The target is an acyl carrier protein from Mycoplasma: MNIKTEIIAALKKATKIKITENTKISELGIDSLDLMDLIMEAEGKIGSELSDDVITSLKEKTVKDIIEEFEKIAK

The starting binder is a nanobody (VHH) of 120 residues: DVQLVESGGGLVQPGGSLRLSCAASGDTSSIARMGWYRQAPGKQRELVATIYRDGRTRYADSVKGRFTISRDNAKNTVYLQMNSLRPEDTAVYYCNAIAARYDVFFASYWGQGTLVTVSS

Backbone model:
Amino acid sequence: MNIKTEIIAALKKATKIKITENTKISELGIDSLDLMDLIMEAEGKIGSELSDDVITSLKEKTVKDIIEEFEKIAK
Amino acid sequence: DVQLVESGGGLVQPGGSLRLSCAASGDTSSIARMGWYRQAPGKQRELVATIYRDGRTRYADSVKGRFTISRDNAKNTVYLQMNSLRPEDTAVYYCNAIAARYDVFFASYWGQGTLVTVSS
């Protein structure tokens, strides 16, 4: 599974905003509950969970940062 | 703000069962995820089980098939049913809640913990 491709595809479906790796999560126009649903789907495919510290810092992260966090927990 | 209070910990023999409760109060309508973590002396806190707003659950491999997380929405309470307990399950168990805020903001809340000791 290519984590980068899966996460970018999920974000593109959830927002009309143009996405680059430097796009901030806060700029996507996705509300927090919908974002949590996307995170949960990705965690299910990977089989691991993001920590609460990562989740609470999402407002400060870019698309690239989120991909890297998921890559850290992937097996 | 969200307040979490754990209960149900205690001393139990190997092979026994316990049910932990985590009562949430305050702004509970914004909770997106609740879960149980545990920390044994000298070890890092580890995930045990989580339950999401839509009811989906996840478990650590070490507890799958033995522990069940569930929720009673009327009481804003999450439970951890722990069966077939082993000495390595001995730890302080913490309840965690992730609350959704405006846009992509989340807040994390923790209870004070409840001790579970599995020993003969």
């Amino acid at each position: 599974m290519n984590i980068k491709t899966e996460i970018i595809a999920a974000l593109k479906k959830a927002t009309k905003i143009k996405i680059t790796e430097n796009t901030k999560i806060s700029e996507l126009g996705i509300d927090s509950l919908d974002l949590m649903d996307l995170i949960m789907e990705a965690e299910g495919k990977i089989g691991s969970e993001l920590s609460d510290d990562v989740i609470t810092s999402l407002k400060e992260k870019t698309v690239k940062d989120i991909i890297e966090e998921f890559e850290k927990i992937a097996k | 703000d969200v307040q979490l209070v754990e209960s149900g910990g205690g001393l139990v023999q190997p092979g026994g069962s316990l049910r932990l409760s985590c009562a949430a109060s305050g702004d509970t309508s914004s909770i997106a995820r609740m879960g149980w973590y545990r920390q044994a002396p000298g070890k890092q806190r580890e995930l045990v089980a989580t339950i999401y707003r839509d009811g989906r659950t996840r478990y650590a491999d070490s507890v799958k098939g033995r522990f069940t997380i569930s929720r009673d929405n009327a009481k804003n309470t999450v439970y951890l049913q722990m069966n077939s307990l082993r000495p390595e399950d001995t730890a302080v168990y913490y309840c965690n809640a992730i609350a959704a805020r405006y846009d992509v903001f989340f807040a994390s809340y923790w209870g004070q913990g409840t001790l579970v000791t599995v020993s003969s």

The site is largely helical. It combines a hydrophobic patch, including target Leu33, Leu35, Met36, Met40 and Ile55, with polar and charged residues such as Ser32, Glu43, Glu49, Asp52 and Lys59. The nanobody meets it with all three CDR loops and part of its framework. Numbering runs sequentially along each chain and follows no antibody scheme. All structures here are computed, as is every verdict on whether a mutation strengthens, weakens or maintains binding.

The first round changes aspartate 54 to tryptophan in the binder's CDR2, and the modelled interaction gets weaker. Asp54 packs against target Met40, and the indole extends that contact to Met36 and Asp37. However, binder Arg56 loses its salt bridge to target Glu41, so the bulky ring may disturb the loop more than its extra packing is worth.

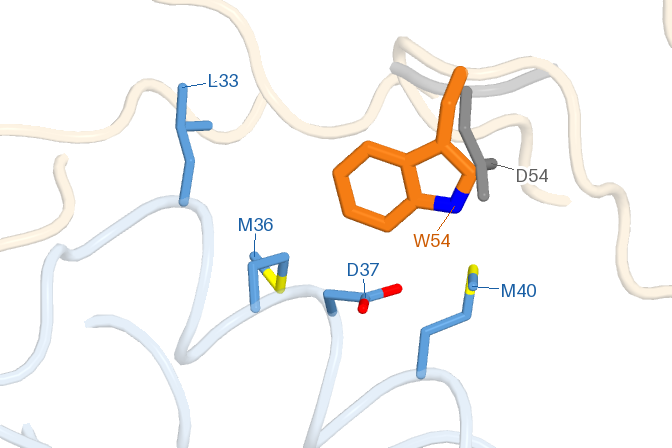
Aspartate 54 to tryptophan near target Met36, Asp37 and Met40, with the old side chain gray, the new one orange and target residues blue. Here and below, any dashes link polar atoms that lie close in one sampled model; only those that persist from model to model count as bonds in the text.

Mutating valine 104 to aspartate, in CDR3, leaves the modelled interaction about the same. Valine packs against target Ser26, Leu35 and Lys59, and its backbone hydrogen-bonds to Ser32. Aspartate gives these up for a salt bridge to Lys59, apparently an even trade. The starting design remains the best so far.

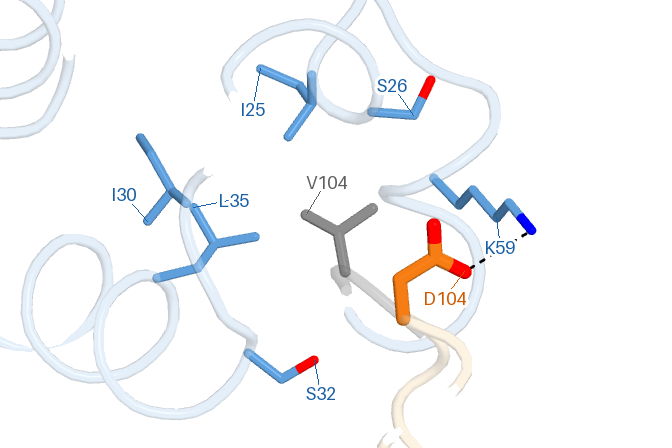
Valine 104 to aspartate, with target Ser26, Ser32, Leu35 and Lys59.

Next door, phenylalanine 105 to methionine also makes little difference to the modelled interaction. Methionine lies against target Lys59 as the ring does, although the backbone hydrogen bond to Ser32 disappears. This suggests that the position does not need an aromatic side chain.

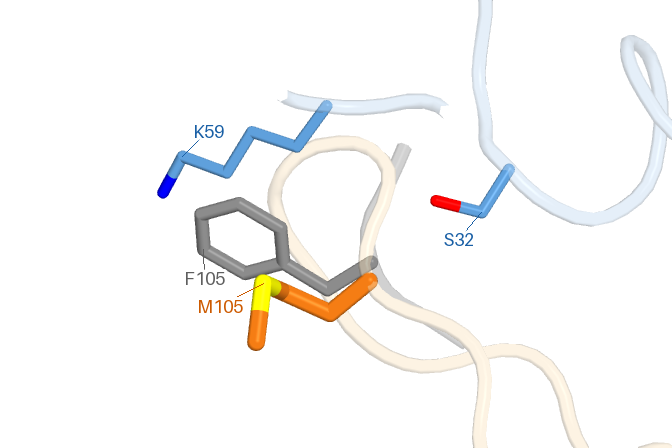
Phenylalanine 105 to methionine, with target Ser32 and Lys59.

With aspartate 103 changed to leucine, the modelled interaction again holds level. The aspartate only grazes target Ser32, and leucine merely brushes the stretch from Gly29 to Ser32, while binder Phe106 loses contact with target Leu58. The new hydrophobic group seems to find nowhere to bury itself.

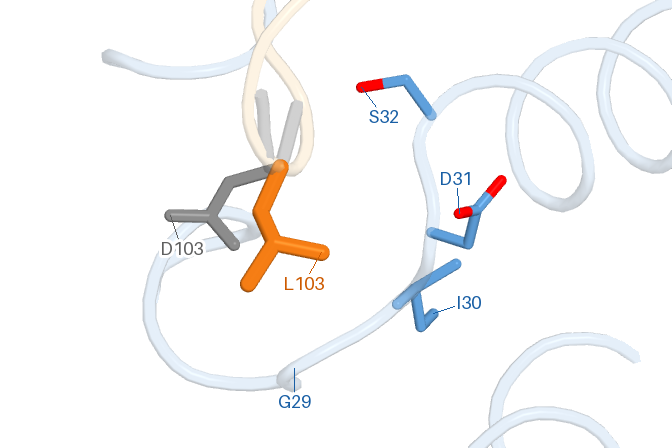
Aspartate 103 to leucine, with target Gly29, Ile30, Asp31 and Ser32.

Asparagine 96 to glycine, at the base of CDR3, weakens the modelled interaction. Asn96 has only a faint contact with target Asp52 and glycine has no steady one, but the effects spread. Binder Ser108 loses its hydrogen bond to Asp52, Trp110 stops packing against it, and Phe106 comes off target Leu35. New links from binder Arg33 to Asp52 and from Tyr52 to target Glu49 do not compensate. The asparagine may help hold CDR3 in shape.

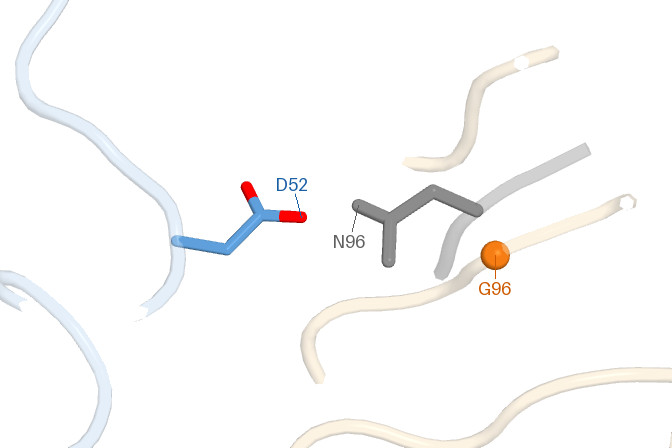
Asparagine 96 to glycine, with target Asp52.

The modelled interaction also gets weaker when alanine 100 becomes asparagine. This CDR3 alanine rests on target Leu33, whereas asparagine lies against Ser32. The backbone hydrogen bond from binder Arg101 to Ser32 goes, as does the salt bridge from Arg56 to target Glu41. A larger, polar group probably fits poorly beside the leucine and shifts the loop.

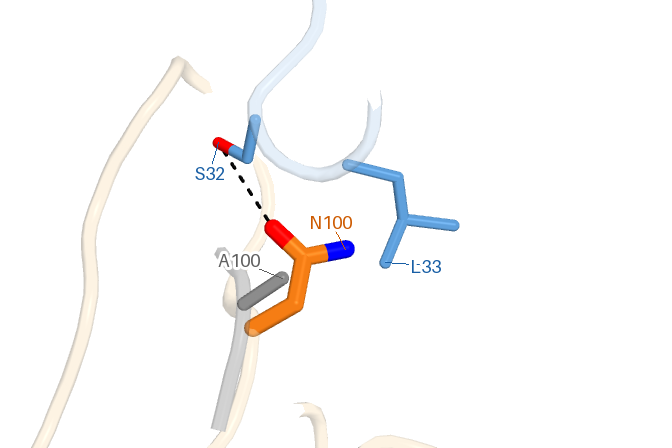
Alanine 100 to asparagine, with target Ser32 and Leu33.

In CDR1, arginine 33 to glycine makes the modelled interaction much weaker. The arginine is only loosely in touch with target Glu43, Glu49, Leu50, Asp52 and Ile55, yet without it the binder has no reliable predicted placement. Three of those neighbours are acidic, so its positive charge may matter more than its light contacts imply.

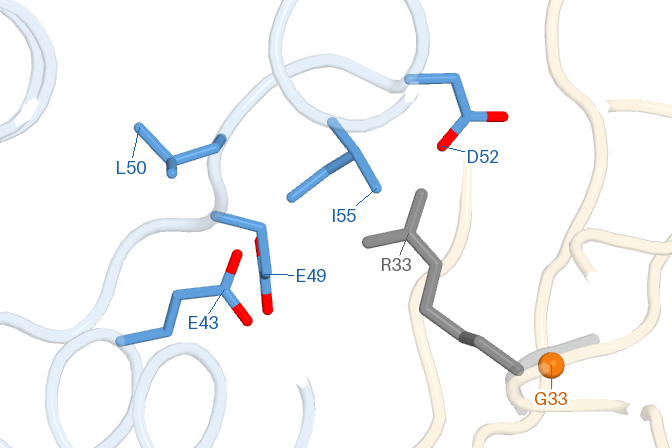
Arginine 33 to glycine, with target Glu43, Glu49, Leu50, Asp52 and Ile55.

Changing the adjacent alanine 32 to arginine gives a weaker modelled interaction. Alanine sits against target Met36, but arginine lies on Leu33 instead. Binder Ala100 loses its own contact with Leu33, and Arg101 its backbone hydrogen bond to Ser32. A long, charged side chain seems ill suited to this hydrophobic spot and may crowd CDR3.

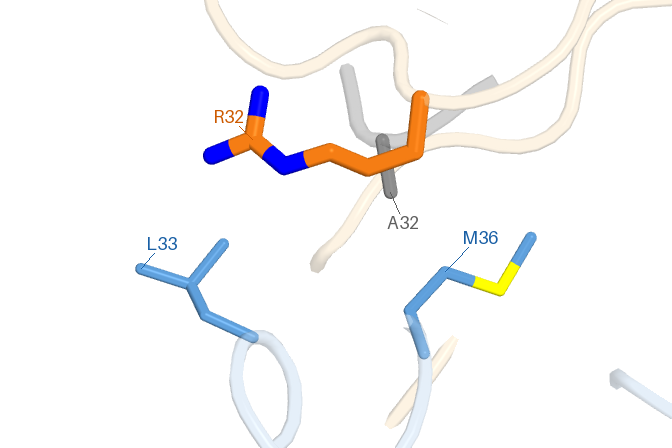
Alanine 32 to arginine, with target Leu33 and Met36.

Phenylalanine 106 to asparagine weakens the modelled interaction sharply. This CDR3 ring nestles among target Ser32, Leu35, Met36, Ile55, Thr56 and Leu58. With asparagine, the prediction no longer settles on a dependable arrangement of the two proteins. A small amide presumably cannot fill this mostly hydrophobic hollow.

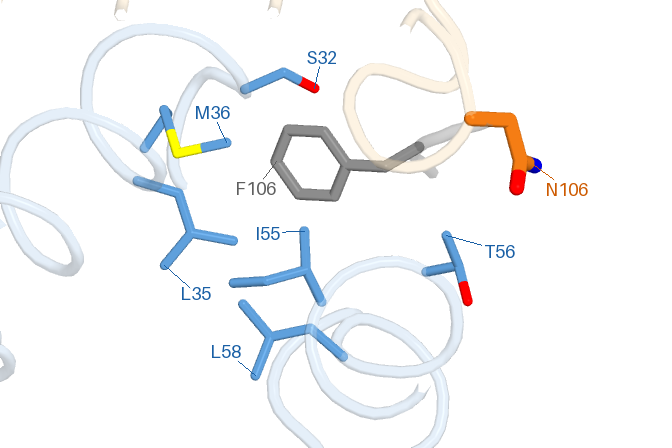
Phenylalanine 106 to asparagine, with target Leu35, Met36, Ile55, Thr56 and Leu58.

For phenylalanine 105 to glycine, the modelled interaction is essentially unchanged. The backbone hydrogen bond to target Ser32 survives, while the packing on Lys59 and the contact between binder Phe106 and target Leu58 are lost. Since even removing the side chain is tolerated, the ring at 105 appears to contribute little overall.

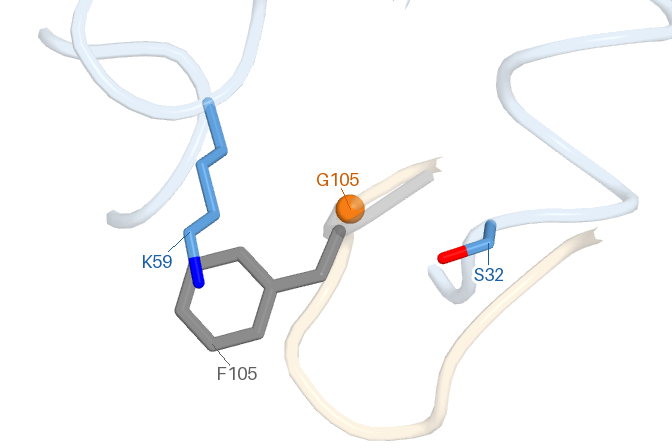
Phenylalanine 105 to glycine, with target Ser32 and Lys59.

Back in CDR2, tyrosine 52 to arginine leaves the modelled interaction weaker. Tyrosine does two jobs, laying its ring against target Met36 and Met40 and hydrogen-bonding to Glu43. Arginine could in principle pair with the glutamate, but its complex cannot be placed with confidence. The likely cost is the flat surface that covers the methionines.

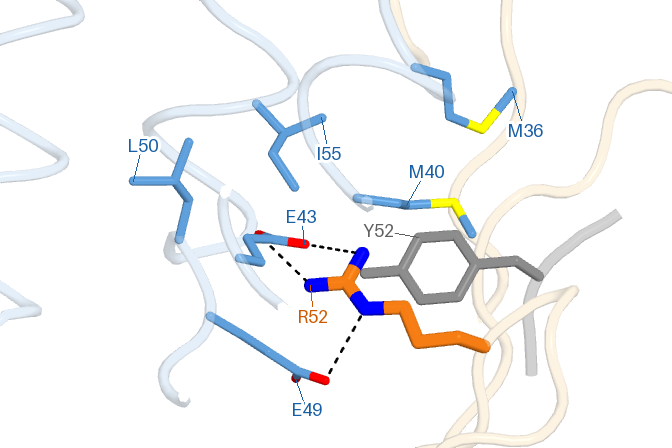
Tyrosine 52 to arginine, with target Met36, Met40, Glu43 and Glu49.

The round that changes valine 104 to tryptophan weakens the modelled interaction. Valine fits against target Ser26, Leu35 and Lys59, while the tryptophan variant yields no trustworthy structure from which to read contacts. Given that the compact aspartate is tolerated here, excess size is a more plausible explanation than a change in polarity.

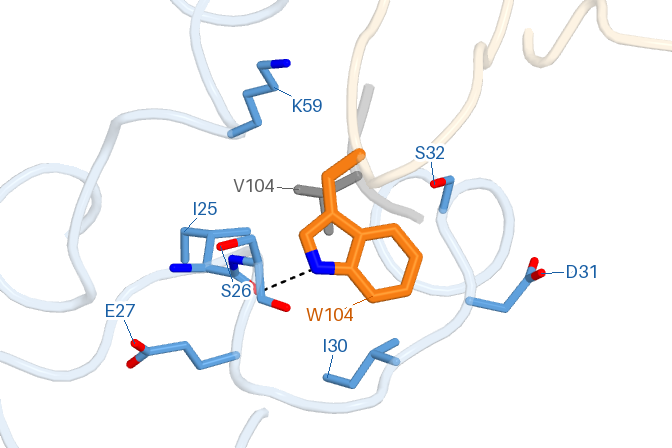
Valine 104 to tryptophan, with target Ile25, Ser26, Ile30, Ser32 and Lys59.

Arginine 33 to phenylalanine makes the modelled interaction weaker too. As with glycine, the binder's position becomes uncertain, although the drop is smaller. A ring may fill some of the arginine's space near target Leu50 and Ile55, but it offers no charge to Glu43, Glu49 or Asp52. Both results are consistent with a preference for a long, basic side chain.

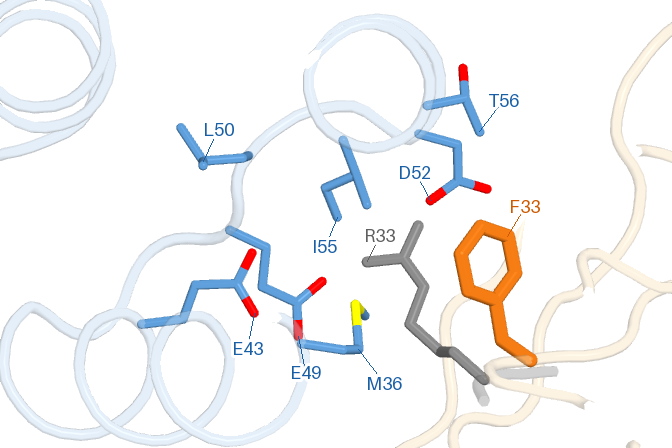
Arginine 33 to phenylalanine, with target Glu43, Glu49, Leu50, Asp52 and Ile55.

When phenylalanine 105 becomes asparagine, the modelled interaction gets stronger, and this variant becomes the best design so far. Asparagine only skims target Ser32 and Lys59, giving up the earlier hydrogen bond and packing. The gains lie elsewhere: binder Asp103 forms a salt bridge to Lys59, Val104 reaches target Leu58, and framework Tyr37 hydrogen-bonds to target Glu49, though Arg58 stops packing against that glutamate. Methionine and glycine bring no such benefit, so simply shedding the ring is not enough. Asparagine may favor a loop shape that seats its neighbours better.

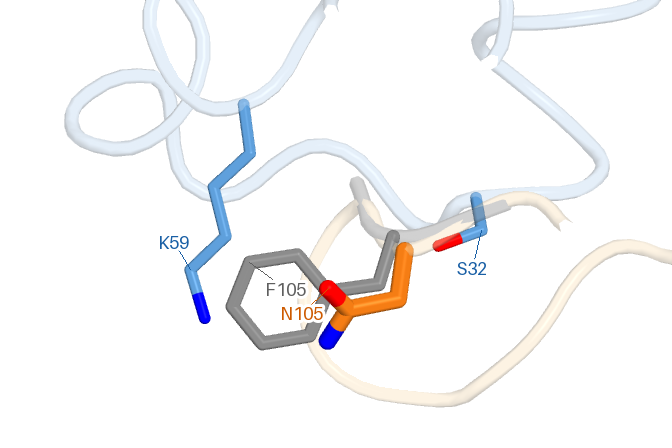
Phenylalanine 105 to asparagine, with target Ser32 and Lys59.

With Asn105 carried forward, phenylalanine 106 to isoleucine makes the modelled interaction far weaker. The ring's broad contact with target Leu35, Met36, Ile55 and their neighbours gives way to a complex with no dependable placement. Isoleucine fares badly just as asparagine does, so hydrophobicity alone seems insufficient. The hollow probably needs the reach and flat shape of the ring.

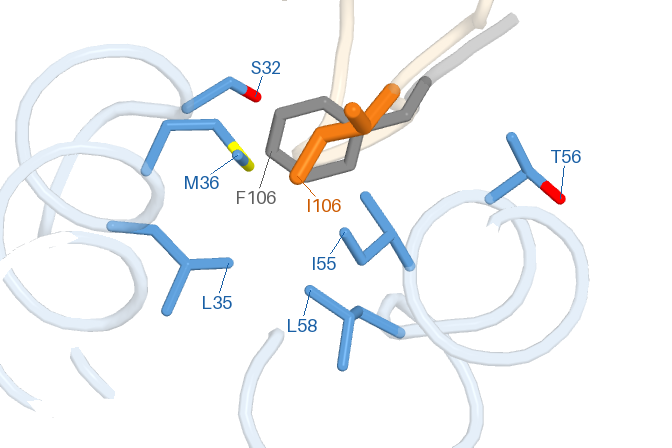
Phenylalanine 106 to isoleucine, with target Leu35, Met36, Ile55, Thr56 and Leu58.

Alanine 32 to valine, also made on the Asn105 design, strengthens the modelled interaction and is kept in the best design so far. Valine stays on target Met36, which arginine at this position abandons, and its extra methyl groups plausibly give a snugger fit. Around it, binder Tyr52 gains packing on Met36 and Val104 on target Leu35. Binder Arg33 exchanges a salt bridge to target Glu43 for a hydrogen bond to the backbone of Leu50, and Ala100 loses touch with target Ser32 and Leu33.

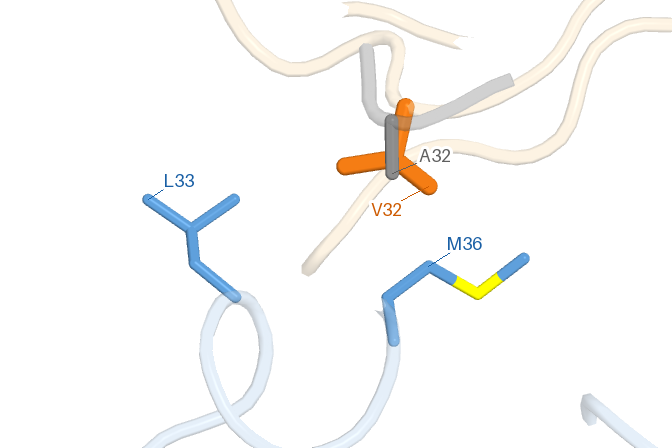
Alanine 32 to valine, with target Leu33 and Met36.

On the design carrying Val32 and Asn105, aspartate 103 to glycine makes the modelled interaction stronger, and the mutation is kept. The salt bridge to target Lys59 goes, and the glycine backbone hydrogen-bonds directly to the backbone of Ser32. Binder Val104 loses its own bond to Ser32 but gains packing on target Ile25 and Ser26, while framework Arg45 forms a salt bridge to target Asp52. Glycine's flexibility may let the loop lie closer to the target. That would fit the lack of gain from leucine, although leucine is tested only in the starting design.

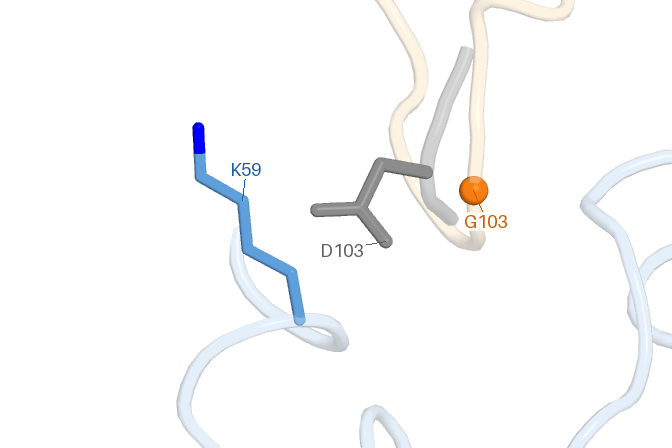
Aspartate 103 to glycine, with target Lys59.

The best design overall combines alanine 32 to valine, aspartate 103 to glycine and phenylalanine 105 to asparagine. Its modelled interaction is much stronger than that of the starting design, and its interface is predicted with confidence.

Its sequence is: DVQLVESGGGLVQPGGSLRLSCAASGDTSSIVRMGWYRQAPGKQRELVATIYRDGRTRYADSVKGRFTISRDNAKNTVYLQMNSLRPEDTAVYYCNAIAARYGVNFASYWGQGTLVTVSS

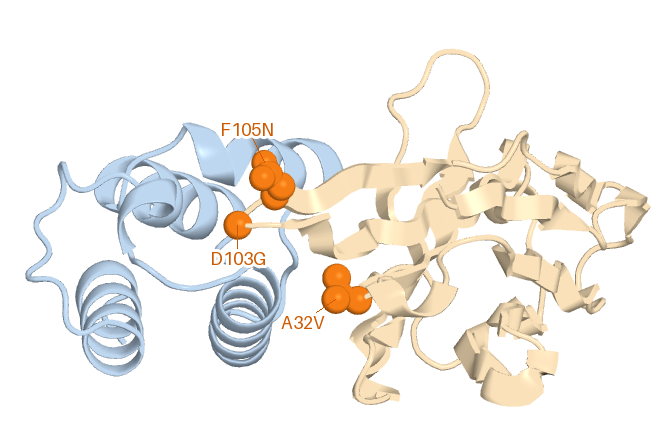
The whole final complex, with the target pale blue, the binder pale orange and the side chains that differ from the start as orange spheres.

For this target, the predictions favor a binder that covers the hydrophobic patch with closely fitting side chains. Binder position 106 wants its phenylalanine among target Leu35, Met36 and Ile55. Position 52 suits tyrosine, which in the final model packs on target Met40 and hydrogen-bonds to Glu43. Position 32 prefers a small hydrophobic residue against target Met36, with valine the best of those tried.

At the acidic edge, the predictions favor arginine at binder position 33, which ends up forming salt bridges with target Glu43 and Glu49 and a hydrogen bond to the Leu50 backbone. Target Asp52 is met by binder Arg45, Ser108 and Trp110, and Asn96 is worth keeping for its apparent support of CDR3. Within that loop, compact residues do best: glycine at 103 for a backbone bond to target Ser32, valine at 104 against Ile25, Ser26 and Leu35, and asparagine at 105, which in the final model hydrogen-bonds to Lys59.

The predictions argue against replacing binder Phe106, Arg33 or Tyr52, against tryptophan at 54 or 104, and against larger polar or charged side chains at 32 and 100. They favor a CDR3 that settles well as a whole over added bulk or any single salt bridge at its tip.